Nanobody design against an L7Ae/L30e/S12e/Gadd45 family ribosomal protein

The target was an L7Ae/L30e/S12e/Gadd45 family ribosomal protein from Traorella massiliensis.

Target sequence: MDRIYSLIGLAMRARKVVSGEELLEAIRKRRVSLVIVSEDASENTKKRYSDKCSFYGVDLIMIDSSVKLNQAIGKTNRMAVGICDEGLKKSIMKCWKG

Starting nanobody, numbered sequentially along the chain: QVQLVESGGGLVQAGGSLKVSCAASGRTFSSLSVAWFRQAPGKEREFVSGITWSGITYYADSVKGRFTISRDNTKNTVSLQMDSLKPEDTAVYYCAALRGGLSTATLLKWMQYWGQGTQVTVSS

Predicted complex (target, then binder):
Amino acid sequence: MDRIYSLIGLAMRARKVVSGEELLEAIRKRRVSLVIVSEDASENTKKRYSDKCSFYGVDLIMIDSSVKLNQAIGKTNRMAVGICDEGLKKSIMKCWKG
Amino acid sequence: QVQLVESGGGLVQAGGSLKVSCAASGRTFSSLSVAWFRQAPGKEREFVSGITWSGITYYADSVKGRFTISRDNTKNTVSLQMDSLKPEDTAVYYCAALRGGLSTATLLKWMQYWGQGTQVTVSS
Repeated sequence: MDRIYSLIGLAMRARKVVSGEELLEAIRKRRVSLVIVSEDASENTKKRYSDKCSFYGVDLIMIDSSVKLNQAIGKTNRMAVGICDEGLKKSIMKCWKG
Repeated sequence: QVQLVESGGGLVQAGGSLKVSCAASGRTFSSLSVAWFRQAPGKEREFVSGITWSGITYYADSVKGRFTISRDNTKNTVSLQMDSLKPEDTAVYYCAALRGGLSTATLLKWMQYWGQGTQVTVSS
């Protein structure tokens, strides 16, 4: 199992994940420390999150599978999530870097 | 895996221009954000300019107005046009890339891929 998705799942169980309709507002209000977008999302979706994160100064990384992302957080049709914890952000980014 | 190769470095007179290019190999170039860093002898590597996968550009204050970054997704290249060069611009120039945005202040720490560098020397 890919470790990054395990860390995202841990963040979800710790109630440190925002997704769905609330995510863009959480970015605007700087209530998330990291946004994770799936590379398999549409170009428009990736651009929307990337542009919002750039504007509000929120770090953004890409991961490879929305299927694995949704499995990790127990959802469907989520192309992006926000991480609301600096410690979990750092762990996820360390794993993501490789 | 992504491989980055810089080219276009060389010797130029102060006030002159030079273009450095970064060629990427890999299927996911369109999802890469790319930045140029430079390192002068005895100094730390510093951010110069960056361009996100979606085309948003960033410049260090010391190069704003003189350097222009661009990308060509059909050739899988990012280029840095350097005009009005000063001796202080002398450094090894590195391209680096990551699969994400460029909005973090610690981009150097989080770069996933690095080129080997190209020397730019500006004589007075």

All structures and binding outcomes described here came from computational prediction, and none was measured.

Step 1. The substitution L98F changed a CDR3 leucine that rested against the target's Trp96. As a result, predicted affinity decreased, and the starting design remained the parent sequence. Phe98 still met Trp96, but the binder's Gln112 lost its packing against the target's Lys97. The larger, stiffer ring probably crowded its neighbors without adding a useful contact.

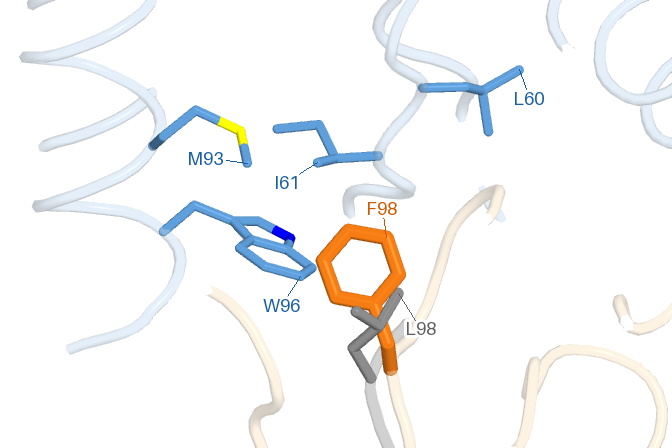
L98F near the target's Trp96, with the old side chain in gray, the new one in orange and target residues in blue. These views use one predicted model apiece and draw its polar contacts as dashes; the text counts only contacts that most of the models share.

Step 2. W110M replaced a CDR3 tryptophan that lay across the target's helical residues Met93, Lys94 and Lys97. Relative to the parent sequence, modelled binding deteriorated, and the substitution was dropped. Met110 reached the target's Asp59 and Met93 but neither lysine, and the binder's Gln112 also came away from Lys97. A broad indole can cover the hydrocarbon stems of lysines, which a narrow methionine apparently could not do here.

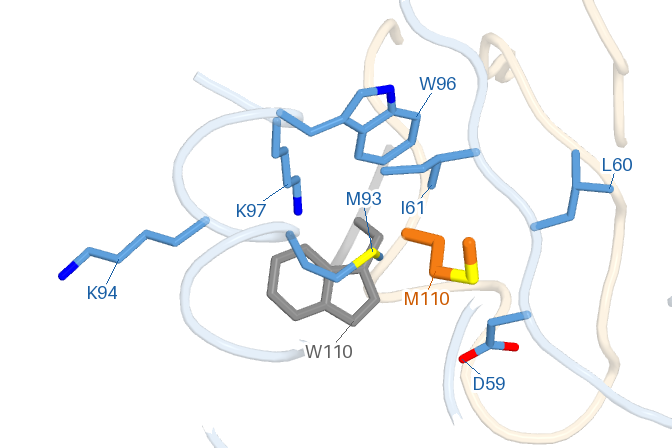
W110M with the target's Asp59, Met93, Lys94 and Lys97.

Step 3. T52N and G101S were made together. Thr52, in CDR2, had no lasting contact with the target, while Gly101, in CDR3, formed a backbone hydrogen bond with Leu60 in a target strand. This variant showed increased predicted affinity and became the parent sequence. Ser101 kept the backbone bond, and Asn52 only grazed the target's Ser50. The binder's Arg27 gained a salt bridge to the target's Glu39, and its Arg99 a backbone hydrogen bond to Trp96. The benefit may have been indirect, and neither substitution could be credited alone.

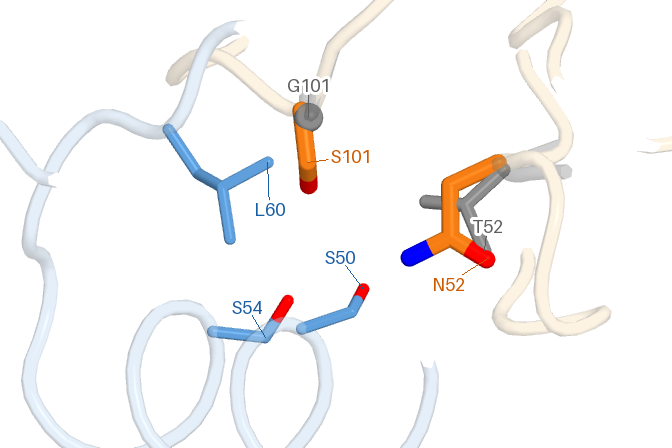
T52N and G101S with the target's Ser50, Ser54 and Leu60.

Step 4. L98F was paired with Q112I in CDR3. Leu98 lay against the target's Trp96, while Gln112 hydrogen-bonded to the backbone of Trp96 and nestled against both it and Lys97. The pair severely compromised predicted affinity and was discarded. Phe98 still touched Trp96, but Ile112, whose side chain cannot hydrogen-bond, met only the target's terminal Gly98. The binder's Arg99 traded its bond to Trp96 for links to Asp64 and Gly98, its Lys109 lost a backbone bond to Lys97, and its Trp110 left Lys94. Since L98F alone had cost less, removing the glutamine probably added to the damage.

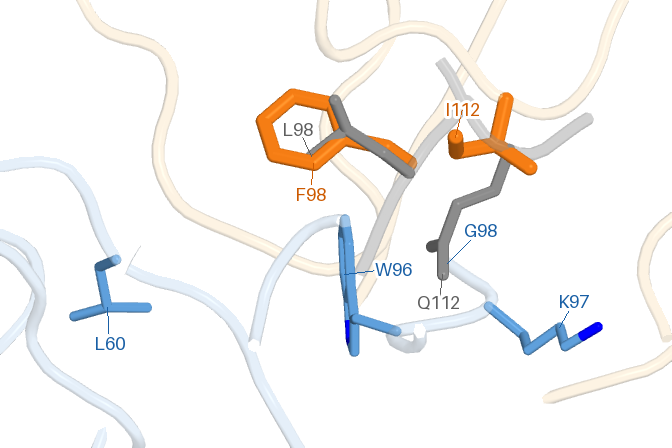
L98F and Q112I with the target's Trp96, Lys97 and Gly98.

Step 5. S30L altered a CDR1 serine with no consistent target contact, and W110D replaced the tryptophan covering the target's Met93, Lys94 and Lys97. Versus the parent sequence, this variant was predicted to be a far weaker binder, and it was set aside. It could not be placed reliably on the target, so its contacts were unknown. Aspartate might seem a good partner for lysines, but it offers little nonpolar surface and is costly to bury. Losing the indole was the likelier cause, in line with W110M, although S30L was not tested alone.

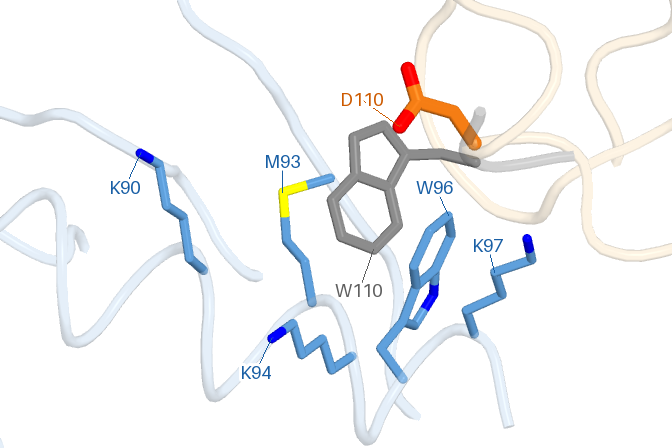
W110D overlaid on the parent sequence's pose, with the target's Met93, Lys94 and Lys97.

Step 6. T28S removed a methyl group from a CDR1 threonine that made no regular contact with the target. With this change, predicted affinity increased, and the variant became the parent sequence. Ser28 merely brushed the target's Glu39. The binder's Ser101 gained a hydrogen bond to the target's Ser50, while its Arg99 lost the backbone bond to Trp96. These small shifts did not clearly explain the gain.

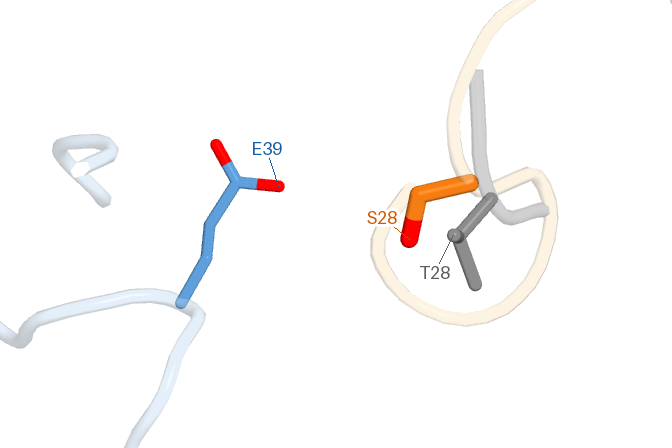
T28S beside the target's Glu39.

Step 7. Y58R exchanged a CDR2 tyrosine that by then only skimmed the target's Ser54. Relative to the parent sequence, modelled binding persisted about unchanged, and the substitution was not kept. Arg58 found no stable partner, and the binder's Ser101 lost its hydrogen bond to the target's Ser50. Neither that bond nor the tyrosine seemed to contribute much.

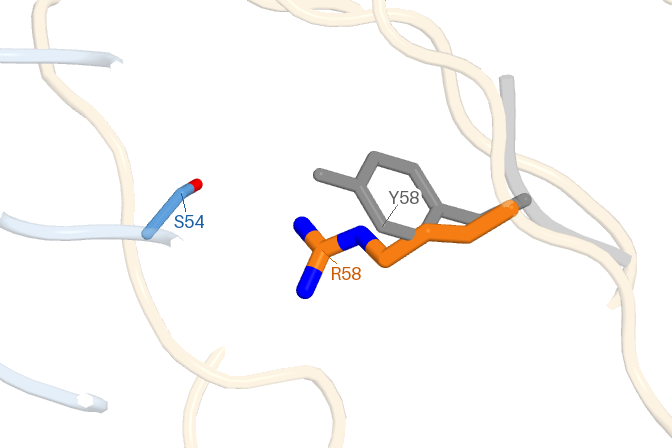
Y58R near the target's Ser54.

Step 8. W53F changed a CDR2 tryptophan that sat against the target's Lys46, Lys47, Ser50 and Met62 and hydrogen-bonded to Ser50. The variant had higher predicted affinity than the parent sequence and took its place. Phe53 kept Lys46, Ser50 and Met62, gave up Lys47 and the hydrogen bond, and reached Leu60. The binder's Ser54 now lay against Lys47 and bonded to Ser50, replacing the bonds to that serine from Trp53 and Ser101, while its Ser31 met Met62. The smaller, wholly nonpolar ring probably fitted better between the target's helix and strand, letting its neighbors close in.

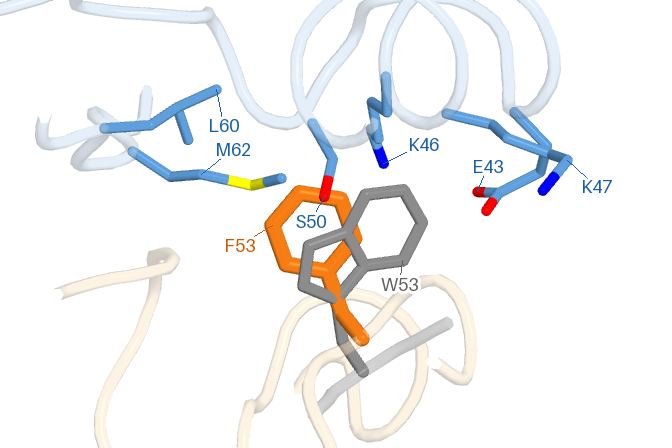
W53F with the target's Lys46, Lys47, Ser50, Leu60 and Met62.

Step 9. M111Y replaced a CDR3 methionine in marginal contact with the target's Lys97. The substitution compromised predicted affinity and was dropped. Tyr111 made no persistent target contact. The binder's Arg99 and Lys109 lost backbone bonds to the target's Trp96 and Lys97, respectively, and its Trp110 left Lys94. New hydrogen bonds to the target's Glu43 and Ser54 evidently did not compensate. The bulky ring may have shifted CDR3 away from the target's C-terminal helix.

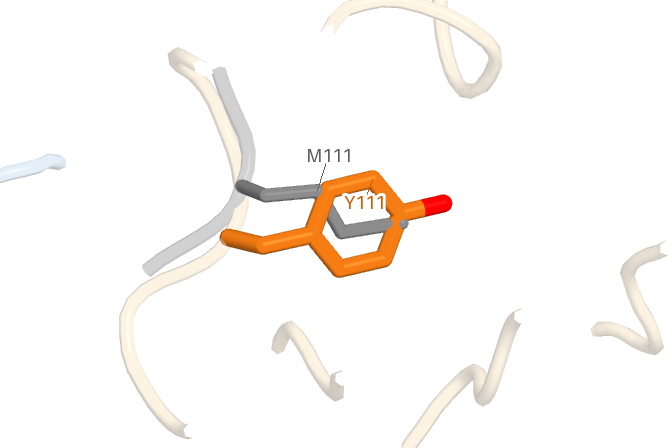
M111Y, with no target residue close enough to be drawn.

Step 10. R99G and S101I were combined in CDR3. Arg99 formed a salt bridge with the target's Glu39 and backbone hydrogen bonds with Met62 and Trp96, while Ser101 bonded to the backbone of Leu60. Versus the parent sequence, the variant was expected to be a much weaker binder, and it was discarded. Gly99 kept only the Met62 bond, and Ile101 kept the Leu60 bond while touching the target's Ser50. The binder's Ser54 lost Lys47 and Ser50, and its Ser103 lost a backbone bond to Asp59. Removing arginine's charge and bulk plausibly loosened the loop, though the isoleucine may have shared the blame.

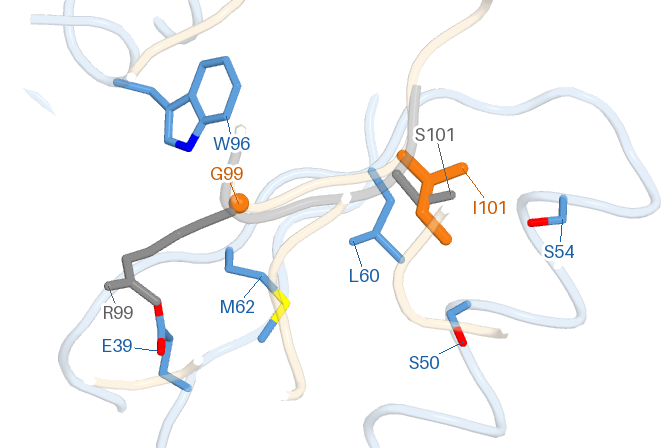
R99G and S101I with the target's Glu39, Ser50, Leu60, Met62 and Trp96.

Step 11. V34I enlarged a CDR1 valine that did not engage the target. Predicted affinity held roughly steady, and the parent sequence was retained. Ile34 also stayed out of the interface, so its extra carbon presumably mattered little.

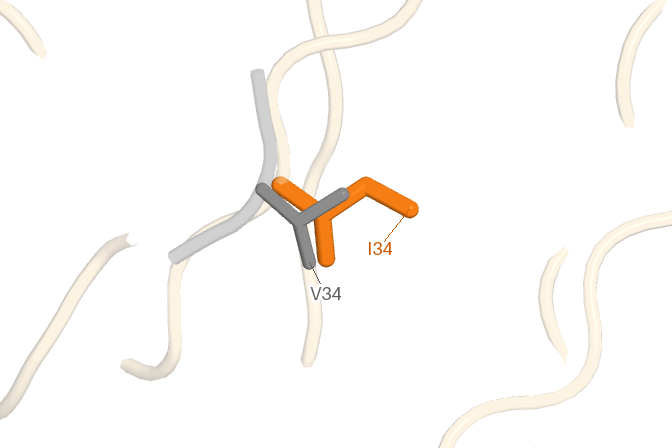
V34I, with no target residue near enough to be shown.

Step 12. S103T changed the CDR3 serine that made a backbone hydrogen bond with the target's loop residue Asp59. Relative to the parent sequence, computed binding was essentially unchanged, and the serine stayed. Thr103 kept the bond and added contact with the target's Gly57. An interaction made through the backbone probably depended little on this side chain.

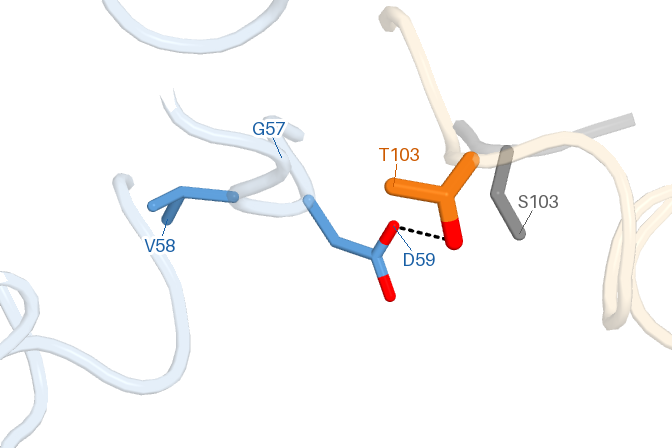
S103T with the target's Gly57, Val58 and Asp59.

Step 13. S30R replaced a CDR1 serine that lightly touched the target's Glu43. The variant roughly matched the parent sequence in predicted affinity and was not carried forward. Arg30 formed no lasting contact, despite the nearby acid. A flexible, exposed arginine may have been as well satisfied by water as by the glutamate.

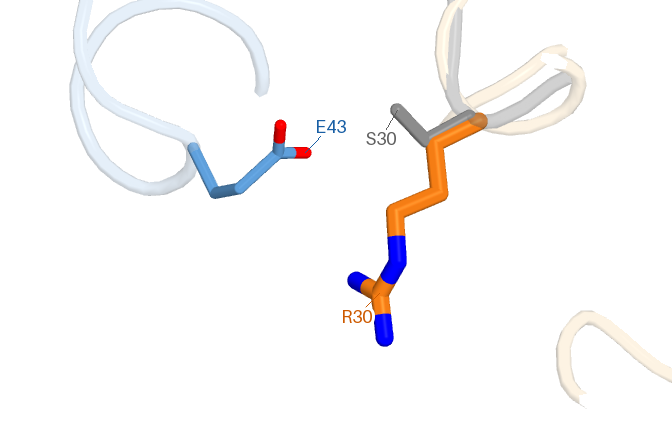
S30R near the target's Glu43.

Step 14. R99F and S101G changed the arginine that engaged the target's Glu39, Met62 and Trp96 and the serine bonded to the backbone of Leu60. Together they sharply compromised predicted affinity and were dropped. Both positions kept their backbone bonds, but Phe99 could only lean against Glu39, leaving its charge unmatched. The binder's Ser31 exchanged a hydrogen bond to Glu39 for one to Lys46, and its Leu102 lost Asp59 and Met93. Glycine had already occupied position 101 in the starting design, so arginine's loss was the stronger suspect, though it was not isolated.

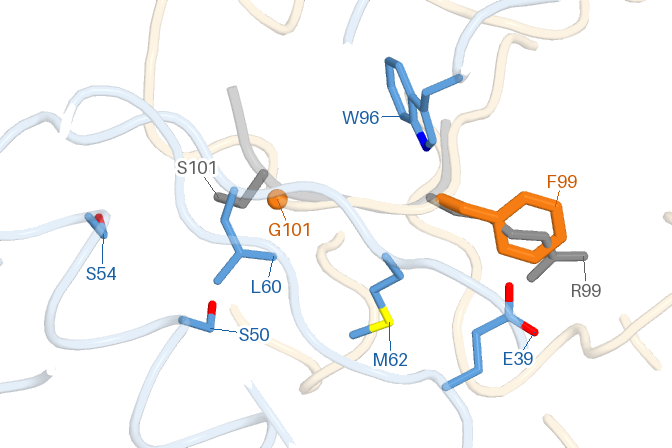
R99F and S101G with the target's Glu39, Leu60, Met62 and Trp96.

Step 15. S101V and S103R replaced the serines whose backbones bonded to the target's Leu60 and Asp59, respectively. Versus the parent sequence, the variant was predicted to be about an equally good binder, and it was not adopted. Both backbone bonds survived. Arg103 added a salt bridge to Asp59 but came near the target's like-charged Lys89. The binder's Arg99 lost its bridge to Glu39, its Ser31 left Met62, and its Ser54 left Lys47. Gains and losses may have cancelled, which also suggested that the Glu39 bridge was not arginine's whole contribution at position 99.

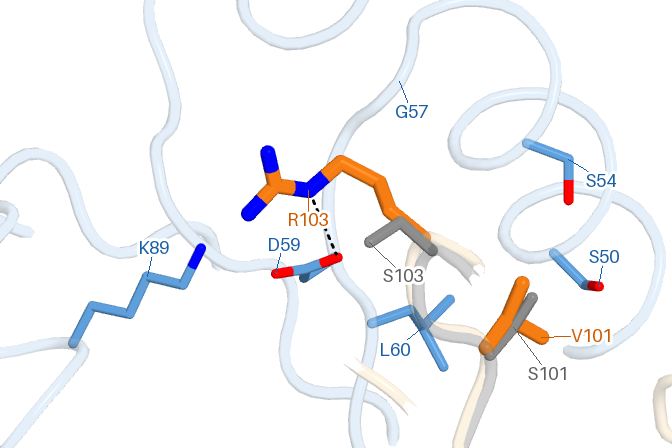
S101V and S103R with the target's Asp59, Leu60 and Lys89.

Step 16. I56T put a polar residue in place of a CDR2 isoleucine that just reached the target's Asp51 and Ser54. Predicted affinity held at about the same level, and the parent sequence stood. Thr56 retained only a faint contact with Asp51. This position was probably too peripheral for the change in polarity to matter.

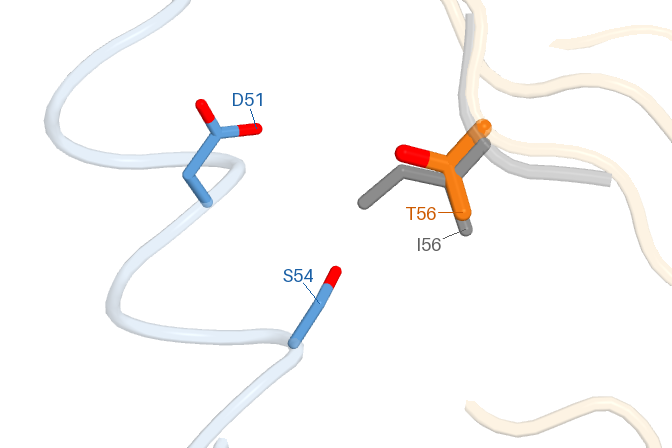
I56T with the target's Asp51 and Ser54.

Step 17. S28Y and Q112W introduced aromatic residues into CDR1 and CDR3. Ser28 grazed the target's Glu39, while Gln112 bonded to the backbone of Trp96 and lay against Trp96 and Lys97. Relative to the parent sequence, modelled binding deteriorated, and both were dropped. Tyr28 rested on Glu39, and Trp112 moved to the target's Lys97 and Gly98, bonding to the Lys97 backbone. As in step 4, the binder's Arg99 turned from Trp96 to Asp64 and Gly98, and its Lys109 lost the bond to Lys97. Its Leu102 also left Met93. The repeated rearrangement suggested that glutamine helped hold CDR3 in register, although both replacements came with a second substitution.

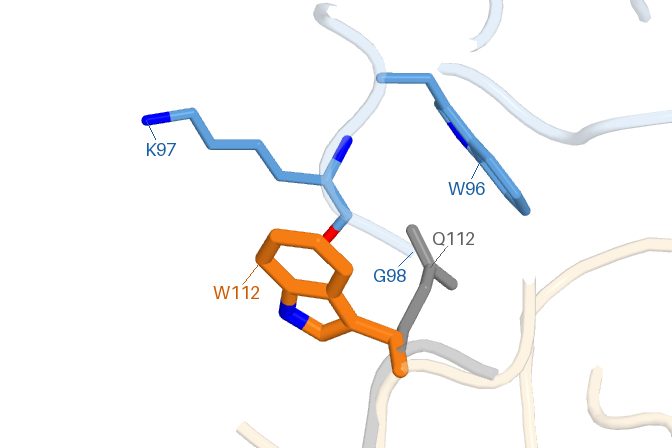
Q112W with the target's Trp96, Lys97 and Gly98.

The best design overall was the one from step 8, carrying T28S, T52N, W53F and G101S. It was predicted to bind far better than the starting nanobody, and its interface was modelled with confidence.

Final sequence: QVQLVESGGGLVQAGGSLKVSCAASGRSFSSLSVAWFRQAPGKEREFVSGINFSGITYYADSVKGRFTISRDNTKNTVSLQMDSLKPEDTAVYYCAALRGSLSTATLLKWMQYWGQGTQVTVSS

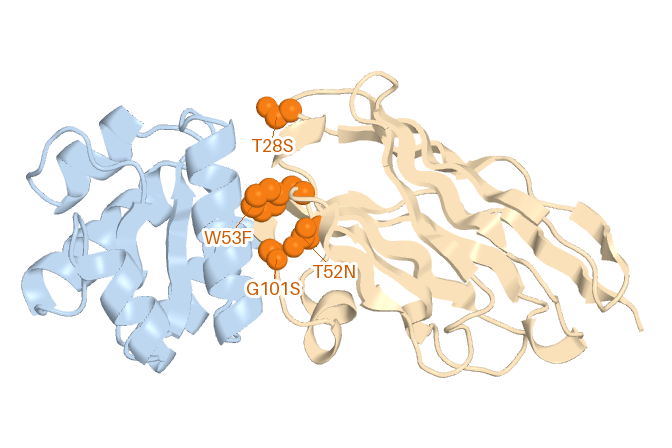
The whole final complex, with the target in pale blue, the binder in pale orange and the side chains that differ from the start as orange spheres.

For this target, the predictions favored a binder that engaged an exposed strand and the helices on either side. Along the strand and its adjoining loop, binder positions 99, 101 and 103 made backbone hydrogen bonds to the target's Met62, Leu60 and Asp59, with Leu102 resting on Asp59 and Met93. Arginine was preferred at 99, opposite the target's Glu39, while 101 and 103 allowed some variety beyond serine. At the helix bearing the target's Lys46 and Ser50, phenylalanine at 53 was favored over tryptophan, supported by the binder's small polar Ser31 and Ser54. At the target's C-terminal helix, the favored binder residues were leucine at 98 against Trp96, a broad tryptophan at 110 over Met93, Lys94 and Lys97, and a hydrogen-bonding glutamine at 112.

The predictions argued against adding aromatic bulk at binder positions 98 or 111 and against shrinking Trp110. From paired substitutions only, they also argued against replacing Arg99 or Gln112. The changes tried at 34, 56 and 58, and arginine at 30, made little predicted difference, and placing a charge near an opposite one was not in itself enough to improve modelled binding.